The target is an RNA polymerase sigma-70 factor (ECF subfamily) from Chitinophaga.

Target sequence: MHQIAAIRSGSFAVFEEVYYQFHEKLYYYFLKRTTAADVAEELVQLTFIKLWRYRSSLNEELPLSQQLFRIARTTLIDVLRRKAQQRSVSLPNHWLPETEDTTAAREERETLHLVRQAIETLPPGRKKIFQYRIDGFSNREIAARLSLSVKTVENQLNRAIKQLREVL

Starting minibinder: GITQEDVIEAERTVKRLFKKYGITTHDQGEALHKWLFKSVRSSAKSKGLNDKEVRAFSSLFFRMFKKEFLKLS

Predicted structure:
């Protein structure tokens, strides 16, 4: 299999081809087993990270799909068996990216500027909670990290969204 | 859909994050991926994008992540 040899040698182009060839099949494989779209998509991405990290272990004599789905099963099992851990990377306060200057990009940039500006007007506690939410933490995770109730986190996020809608 | 401007911005964002947080190892890259995955999906959902569009943006950012991740030792 020429794809396996290319991946083992570090070809991004072939790695990307394999991603697009298999990512939908992997997505539905995980969706059926987890019944959660966000989890299924994350598992697809983790499977490909593992494919790359352990590419030297790929067997050129076996079909790539067979080996990829073996990695997928291992990834799923690892996630199901592992206890949840705290995030290890500090999250940026302002993750809203700037865009290049085009008509669509200009309109999005103006919107993102207004959102960033509005975020700075939030009370410090509400801003912190909202920033965690933007950074992908669940309400339960935010509550645990800040020693707040889930209801308090929900209320603060609702107020932040309402305030932002008034500016926009 | 995904515009060329979205592609450029995704690439800039991912490169900036790798540089900002000094990502040089696969373990660091995986930690960044965990955060990036959640952040991109949360941002797309907050903009009112449907599930198909959210997945498209997630895949775009993962493409850019892969480009930087493959450069690590």
């Amino acid at each position: 299999m020429h794809q396996i040899a290319a991946i083992r040698s570090g070809s991004f182009a072939v790695f990307e081809e394999v991603y697009y060839q298999f990512h939908e099949k992997l997505y539905y494989y995980f969706l059926k087993r987890t019944t959660a779209a966000d989890v299924a998509e994350e598992l697809v991405q983790l499977t490909f990270i593992k494919l790359w990290r352990y590419r030297s272990s790929l067997n050129e004599e076996l079909p790539l799909s067979q080996q990829l789905f073996r990695i997928a099963r291992t990834t799923l099992i690892d996630v199901l068996r592992r206890k949840a851990q705290q995030r290890s990377v500090s999250l940026p306060n302002h993750w809203l990216p700037e865009t290049e200057d085009t008509t669509a990009a200009r309109e999005e940039r103006e919107t993102l500027h207004l959102v960033r500006q509005a975020i700075e007007t939030l009370p410090p506690g509400r801003k912190k909670i909202f920033q965690y939410r933007i950074d992908g933490f669940s309400n339960r995770e935010i509550a645990a990290r800040l020693s707040l109730s889930v209801k308090t986190v929900e209320n603060q996020l609702n107020r932040a969204i309402k305030q932002l809608r008034e500016v926009l | 859909g995904i515009t060329q401007e979205d592609v450029i911005e995704a690439e800039r964002t991912v490169k900036r994050l790798f540089k900002k947080y000094g990502i040089t190892t696969h373990d660091q890259g995986e930690a960044l991926h965990k955060w990036l995955f959640k952040s991109v999906r949360s941002s797309a959902k907050s903009k009112g994008l449907n599930d198909k569009e959210v997945r498209a943006f997630s895949s775009l950012f993962f493409r850019m992540f892969k480009k930087e991740f493959l450069k690590l030792s």

All structures and binding changes described here are computational predictions, not experimental observations.

The first design makes the swap F69Y in the binder's third helix, where phenylalanine rests on target I49 and W52. Computed binding goes up, and this design replaces the starting sequence as the baseline. Tyrosine keeps both partners, while binder A31 gains contact with target L91. An added hydroxyl seems to be tolerated here, but the local contacts do not explain the gain.

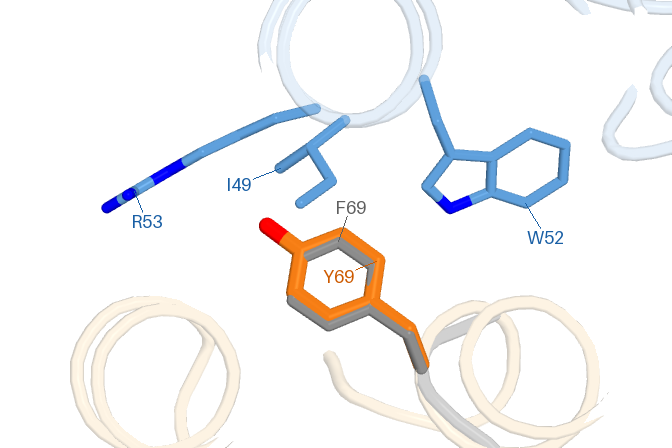
F69Y, with the old side chain in gray, the new one in orange, and target I49, W52 and R53 in blue. In every panel, a dashed line is a polar contact in that particular model; the text goes by what most predictions agree on, which may be fewer bonds.

The next design pairs S58Q with K67W in the same helix. Binder S58 hydrogen-bonds to target Q45, and K67 lies against target F12. The pair is predicted to diminish binding sharply, leaving no reliable structure of the complex. Either larger side chain could crowd the interface, and neither is kept.

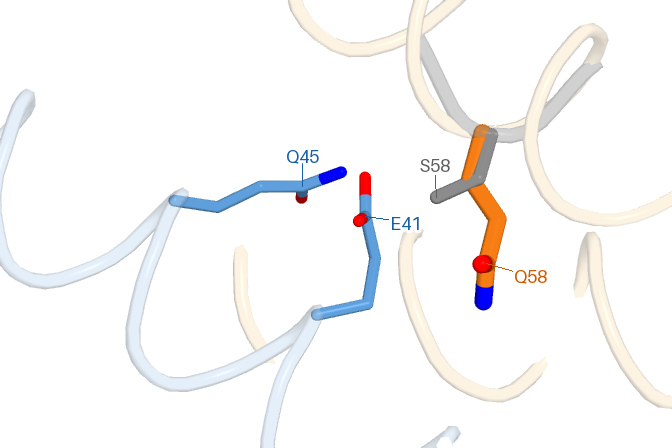
S58Q overlaid on the baseline complex, near target E41 and Q45.

Q28Y and K67I change a second-helix glutamine that touches target L91 and the lysine beside target F12. Computed binding falls far below the baseline. Both swaps replace flexible polar side chains with more hydrophobic ones, but without a dependable bound structure the cause stays unclear.

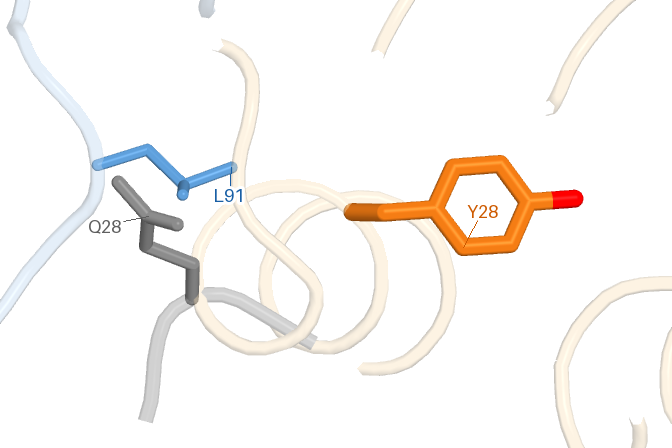
Q28Y overlaid on the baseline complex, beside target L91.

E30K and H33Y both alter the second helix. Binder E30 touches target I49 and forms a salt bridge with target R53, while H33 hydrogen-bonds to target Q45 and sits against L46 and I49. Together the swaps are predicted to diminish binding greatly. Lysine would face a like charge, and tyrosine may not fit the histidine's space, so either could be responsible.

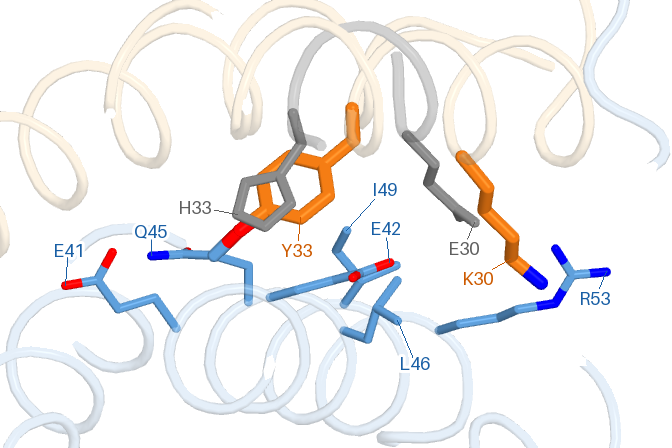
E30K and H33Y, with target residues including Q45, L46, I49 and R53.

Q28I changes only the binder glutamine that meets target L91. Computed binding goes down steeply. Isoleucine branches close to the backbone and cannot hydrogen-bond through its side chain, which may suit this helical site poorly. The position's sensitivity suggests that Q28Y could have contributed to the earlier loss.

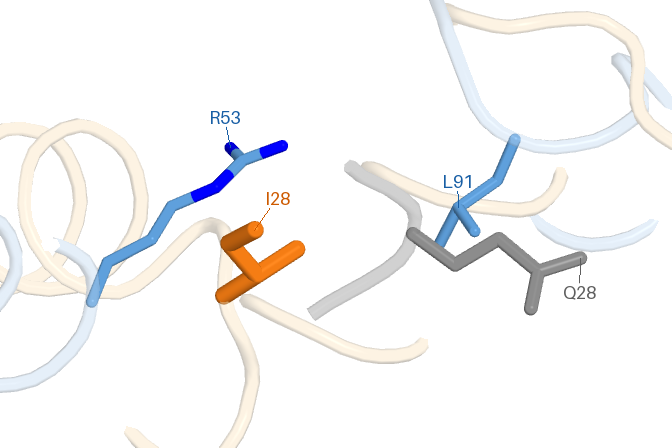
Q28I overlaid on the baseline complex, with target R53 and L91.

Another design combines I23E and R41A. Binder I23 lies in a loop with no lasting target contact, and R41, in the second helix, leans on target D38. Predicted binding is much weaker, and the binder's placement becomes uncertain. The arginine's contact may matter, or a charge at position 23 may disturb the binder's own fold.

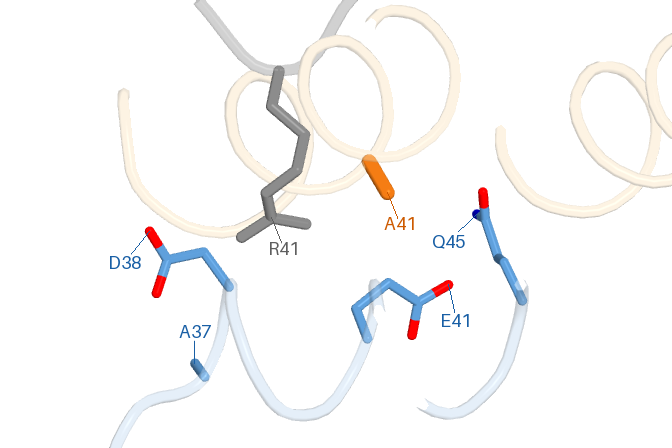
R41A overlaid on the baseline complex, near target A37, D38, E41 and Q45.

H33S and W35E replace the histidine facing target Q45, L46 and I49 and a second-helix tryptophan resting on target P97. Computed binding drops heavily. Each swap trades a ring for a smaller polar group, so lost packing is a plausible cause at either site.

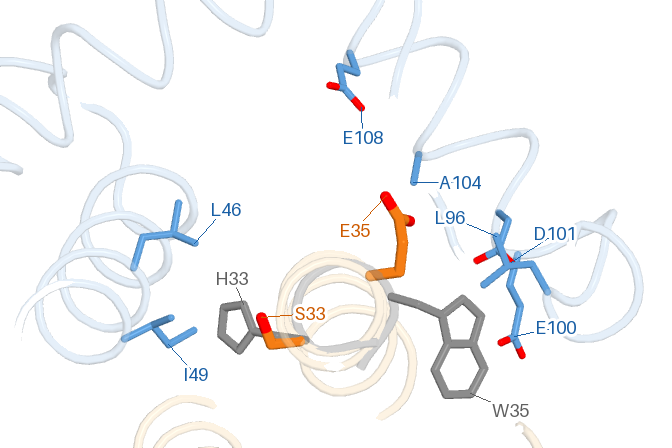
H33S and W35E overlaid on the baseline complex, with target residues including L46, I49, L96 and E100.

Y21M and W35N alter a first-helix tyrosine touching target W95 and the same tryptophan beside target P97. This design is also predicted to diminish binding severely. The aromatic rings may support those contacts or the binder's own helices, but their effects cannot be separated.

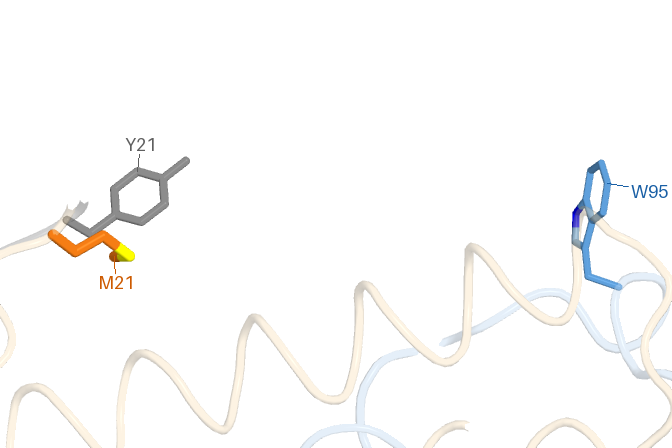
Y21M beside target W95.

R41G comes next, together with K66T. Binder R41 touches target D38, while K66, in the third helix, lies on target F15 and forms a salt bridge with E16. Computed binding is essentially unchanged, so the baseline stays. Glycine makes no lasting contact, and threonine keeps F15 but loses the salt bridge. Elsewhere, binder R55 settles against target E41, S58 gains a backbone hydrogen bond with target Q45, and R63 hydrogen-bonds to target Y20, perhaps offsetting the losses. Since the arginine can go here, I23E becomes the likelier cause of the drop seen with R41A.

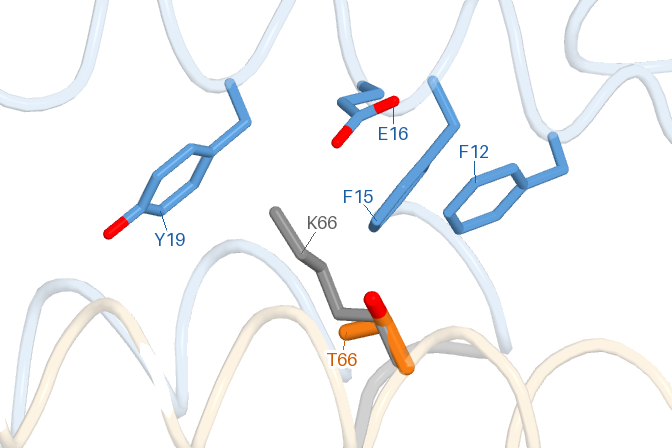
K66T among target F12, F15, E16 and Y19.

K34E and K66N replace a second-helix lysine that grazes target E108 and the lysine contacting target F15 and E16. Computed binding goes far down. The E16 salt bridge alone is an unlikely explanation, since the threonine design also lacks it. Charge reversal at binder position 34, or asparagine's poor fit to a helix and a hydrophobic neighbor, may matter more.

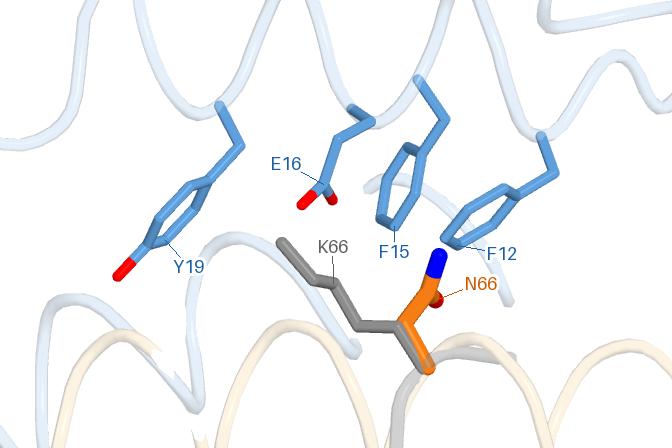
K66N overlaid on the baseline complex, with target F12, F15, E16 and Y19.

A31G and D51E change a second-helix alanine touching target L91 and a third-helix aspartate with no regular target partner. The pair is predicted to boost binding, and both swaps join F69Y in the baseline. Binder G31 brushes target W95 and L96, and E51 reaches target A37, though close to the like charge of target E41. That target glutamate gains a salt bridge with binder R41 and a hydrogen bond with S58, while its salt bridge with R55 gives way to packing. Binder Y21 leaves target W95. Glutamate's longer reach or a small shift of the helices may help, but neither swap can be credited alone.

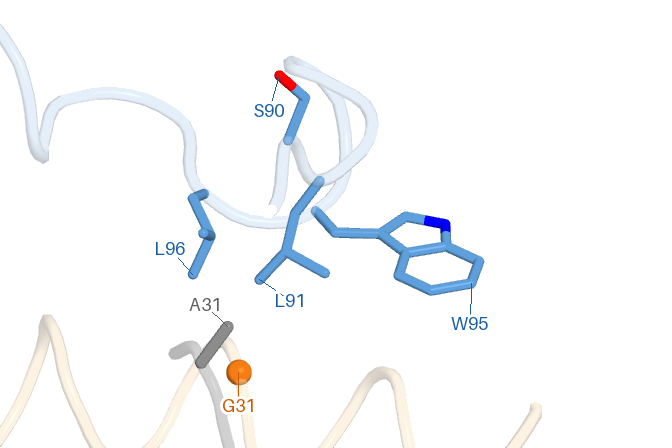
A31G near target S90, L91, W95 and L96.

L32M changes a second-helix leucine that has no persistent contact with the target. Computed binding drops far below the new baseline. Interface contacts do not explain this; leucine's shape may be needed within the binder itself.

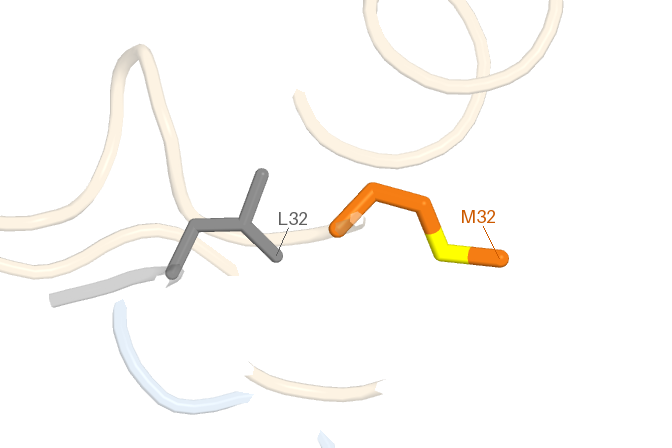
L32M overlaid on the baseline complex, with no target residue close enough to draw.

W35N and F37N remove two rings from the second helix. Binder W35 now only skims target T99, whereas F37 lies across target E41, E42 and Q45. The swaps are predicted to diminish binding drastically. Asparagine probably cannot cover the carbon portions of those side chains as phenylalanine does. However, every design replacing W35 has fared badly, so the blame cannot be assigned to F37N alone.

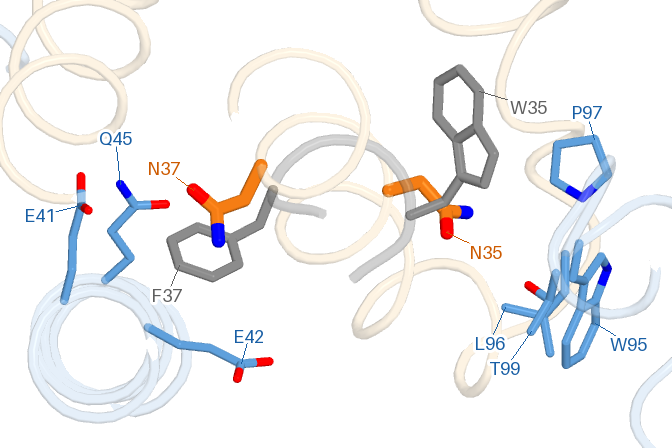
W35N and F37N overlaid on the baseline complex, with target residues including E41, E42, Q45 and T99.

H33S now appears alone, at the histidine that still contacts target Q45, L46 and I49. Computed binding goes down sharply, with no trustworthy bound arrangement. Serine is probably too short to reach the glutamine and cover the hydrophobic pair. Together with the tyrosine design, this suggests a site that needs both histidine's size and its polarity.

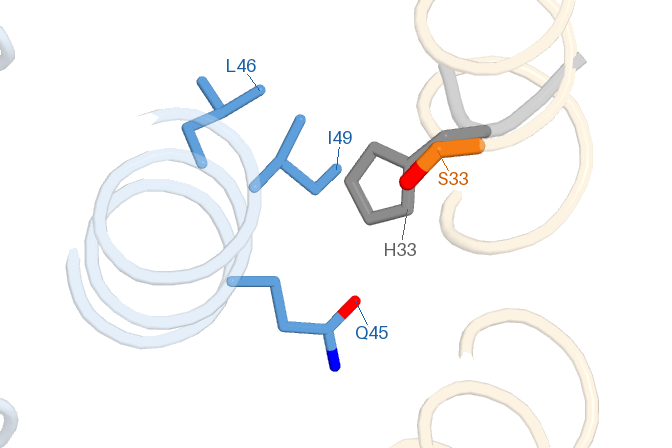
H33S overlaid on the baseline complex, facing target Q45, L46 and I49.

K66M and L70A alter neighboring turns of the third helix. Binder K66 contacts target F15 and E16, and L70 rests on target F12, F15 and W52. Computed binding goes up, and both swaps enter the baseline. Methionine gives up the salt bridge but nestles among target F12, F15, I49 and W52, while alanine keeps F12 and W52. Binder R63 meets target Y19, and S58 gains a backbone hydrogen bond with target Q45. Target E41 loses its contacts with binder R41 and R55, along with its unfavorable closeness to E51. A flexible nonpolar chain likely suits this aromatic patch, and the smaller alanine may make room for it.

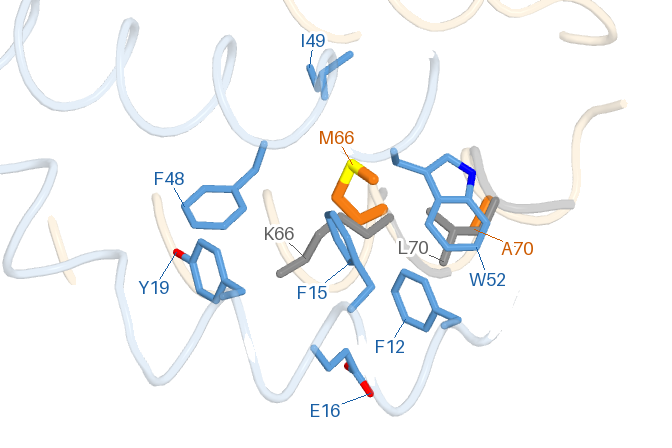
K66M and L70A, with target residues including F12, F15, I49 and W52.

I23V shortens the binder's loop isoleucine, which has no lasting target partner. Predicted binding holds about level, and the swap is not kept. Valine likewise stays off the target and probably preserves whatever hydrophobic role isoleucine plays in the fold.

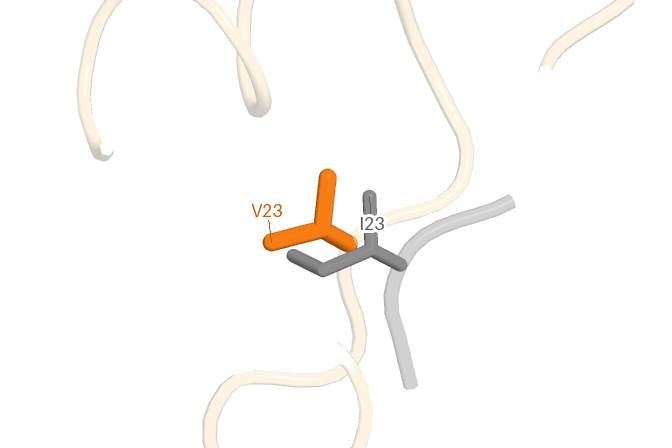
I23V, with no target residue near enough to show.

The best design of the series carries A31G, D51E, K66M, F69Y and L70A. It is predicted to bind far better than the starting minibinder, with a confidently modelled interface.

Final sequence: GITQEDVIEAERTVKRLFKKYGITTHDQGEGLHKWLFKSVRSSAKSKGLNEKEVRAFSSLFFRMFMKEYAKLS

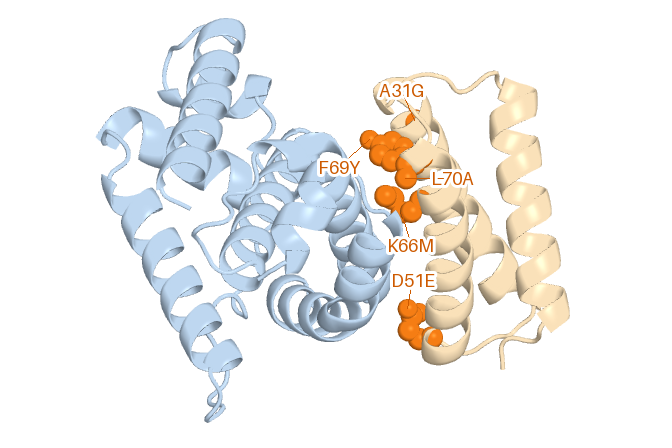
The final complex, with the target in pale blue, the binder in pale orange, and side chains that differ from the start as orange spheres.

The predictions favor a binder that covers the target's hydrophobic patch of F12, F15, Y19, F48, I49 and W52 with aromatic and nonpolar side chains. Binder F62, F65, M66, Y69 and A70 do this, with methionine and alanine favored as a pair. Around target Q45, the favored binder residues are a histidine at 33, a phenylalanine at 37 and a small hydrogen-bonding serine at 58, although only H33 is tested alone. Complementary charges flank these contacts, with binder D27 and E30 facing target R53, and binder R55 facing target E24. Binder G31 and E51 are also favored together.

The predictions argue against shrinking binder H33, placing isoleucine at 28, or replacing L32 even with the similar methionine. Paired swaps caution, less firmly, against reversing the charge of binder E30, removing the rings at 35 and 37, or putting a charge at loop position 23.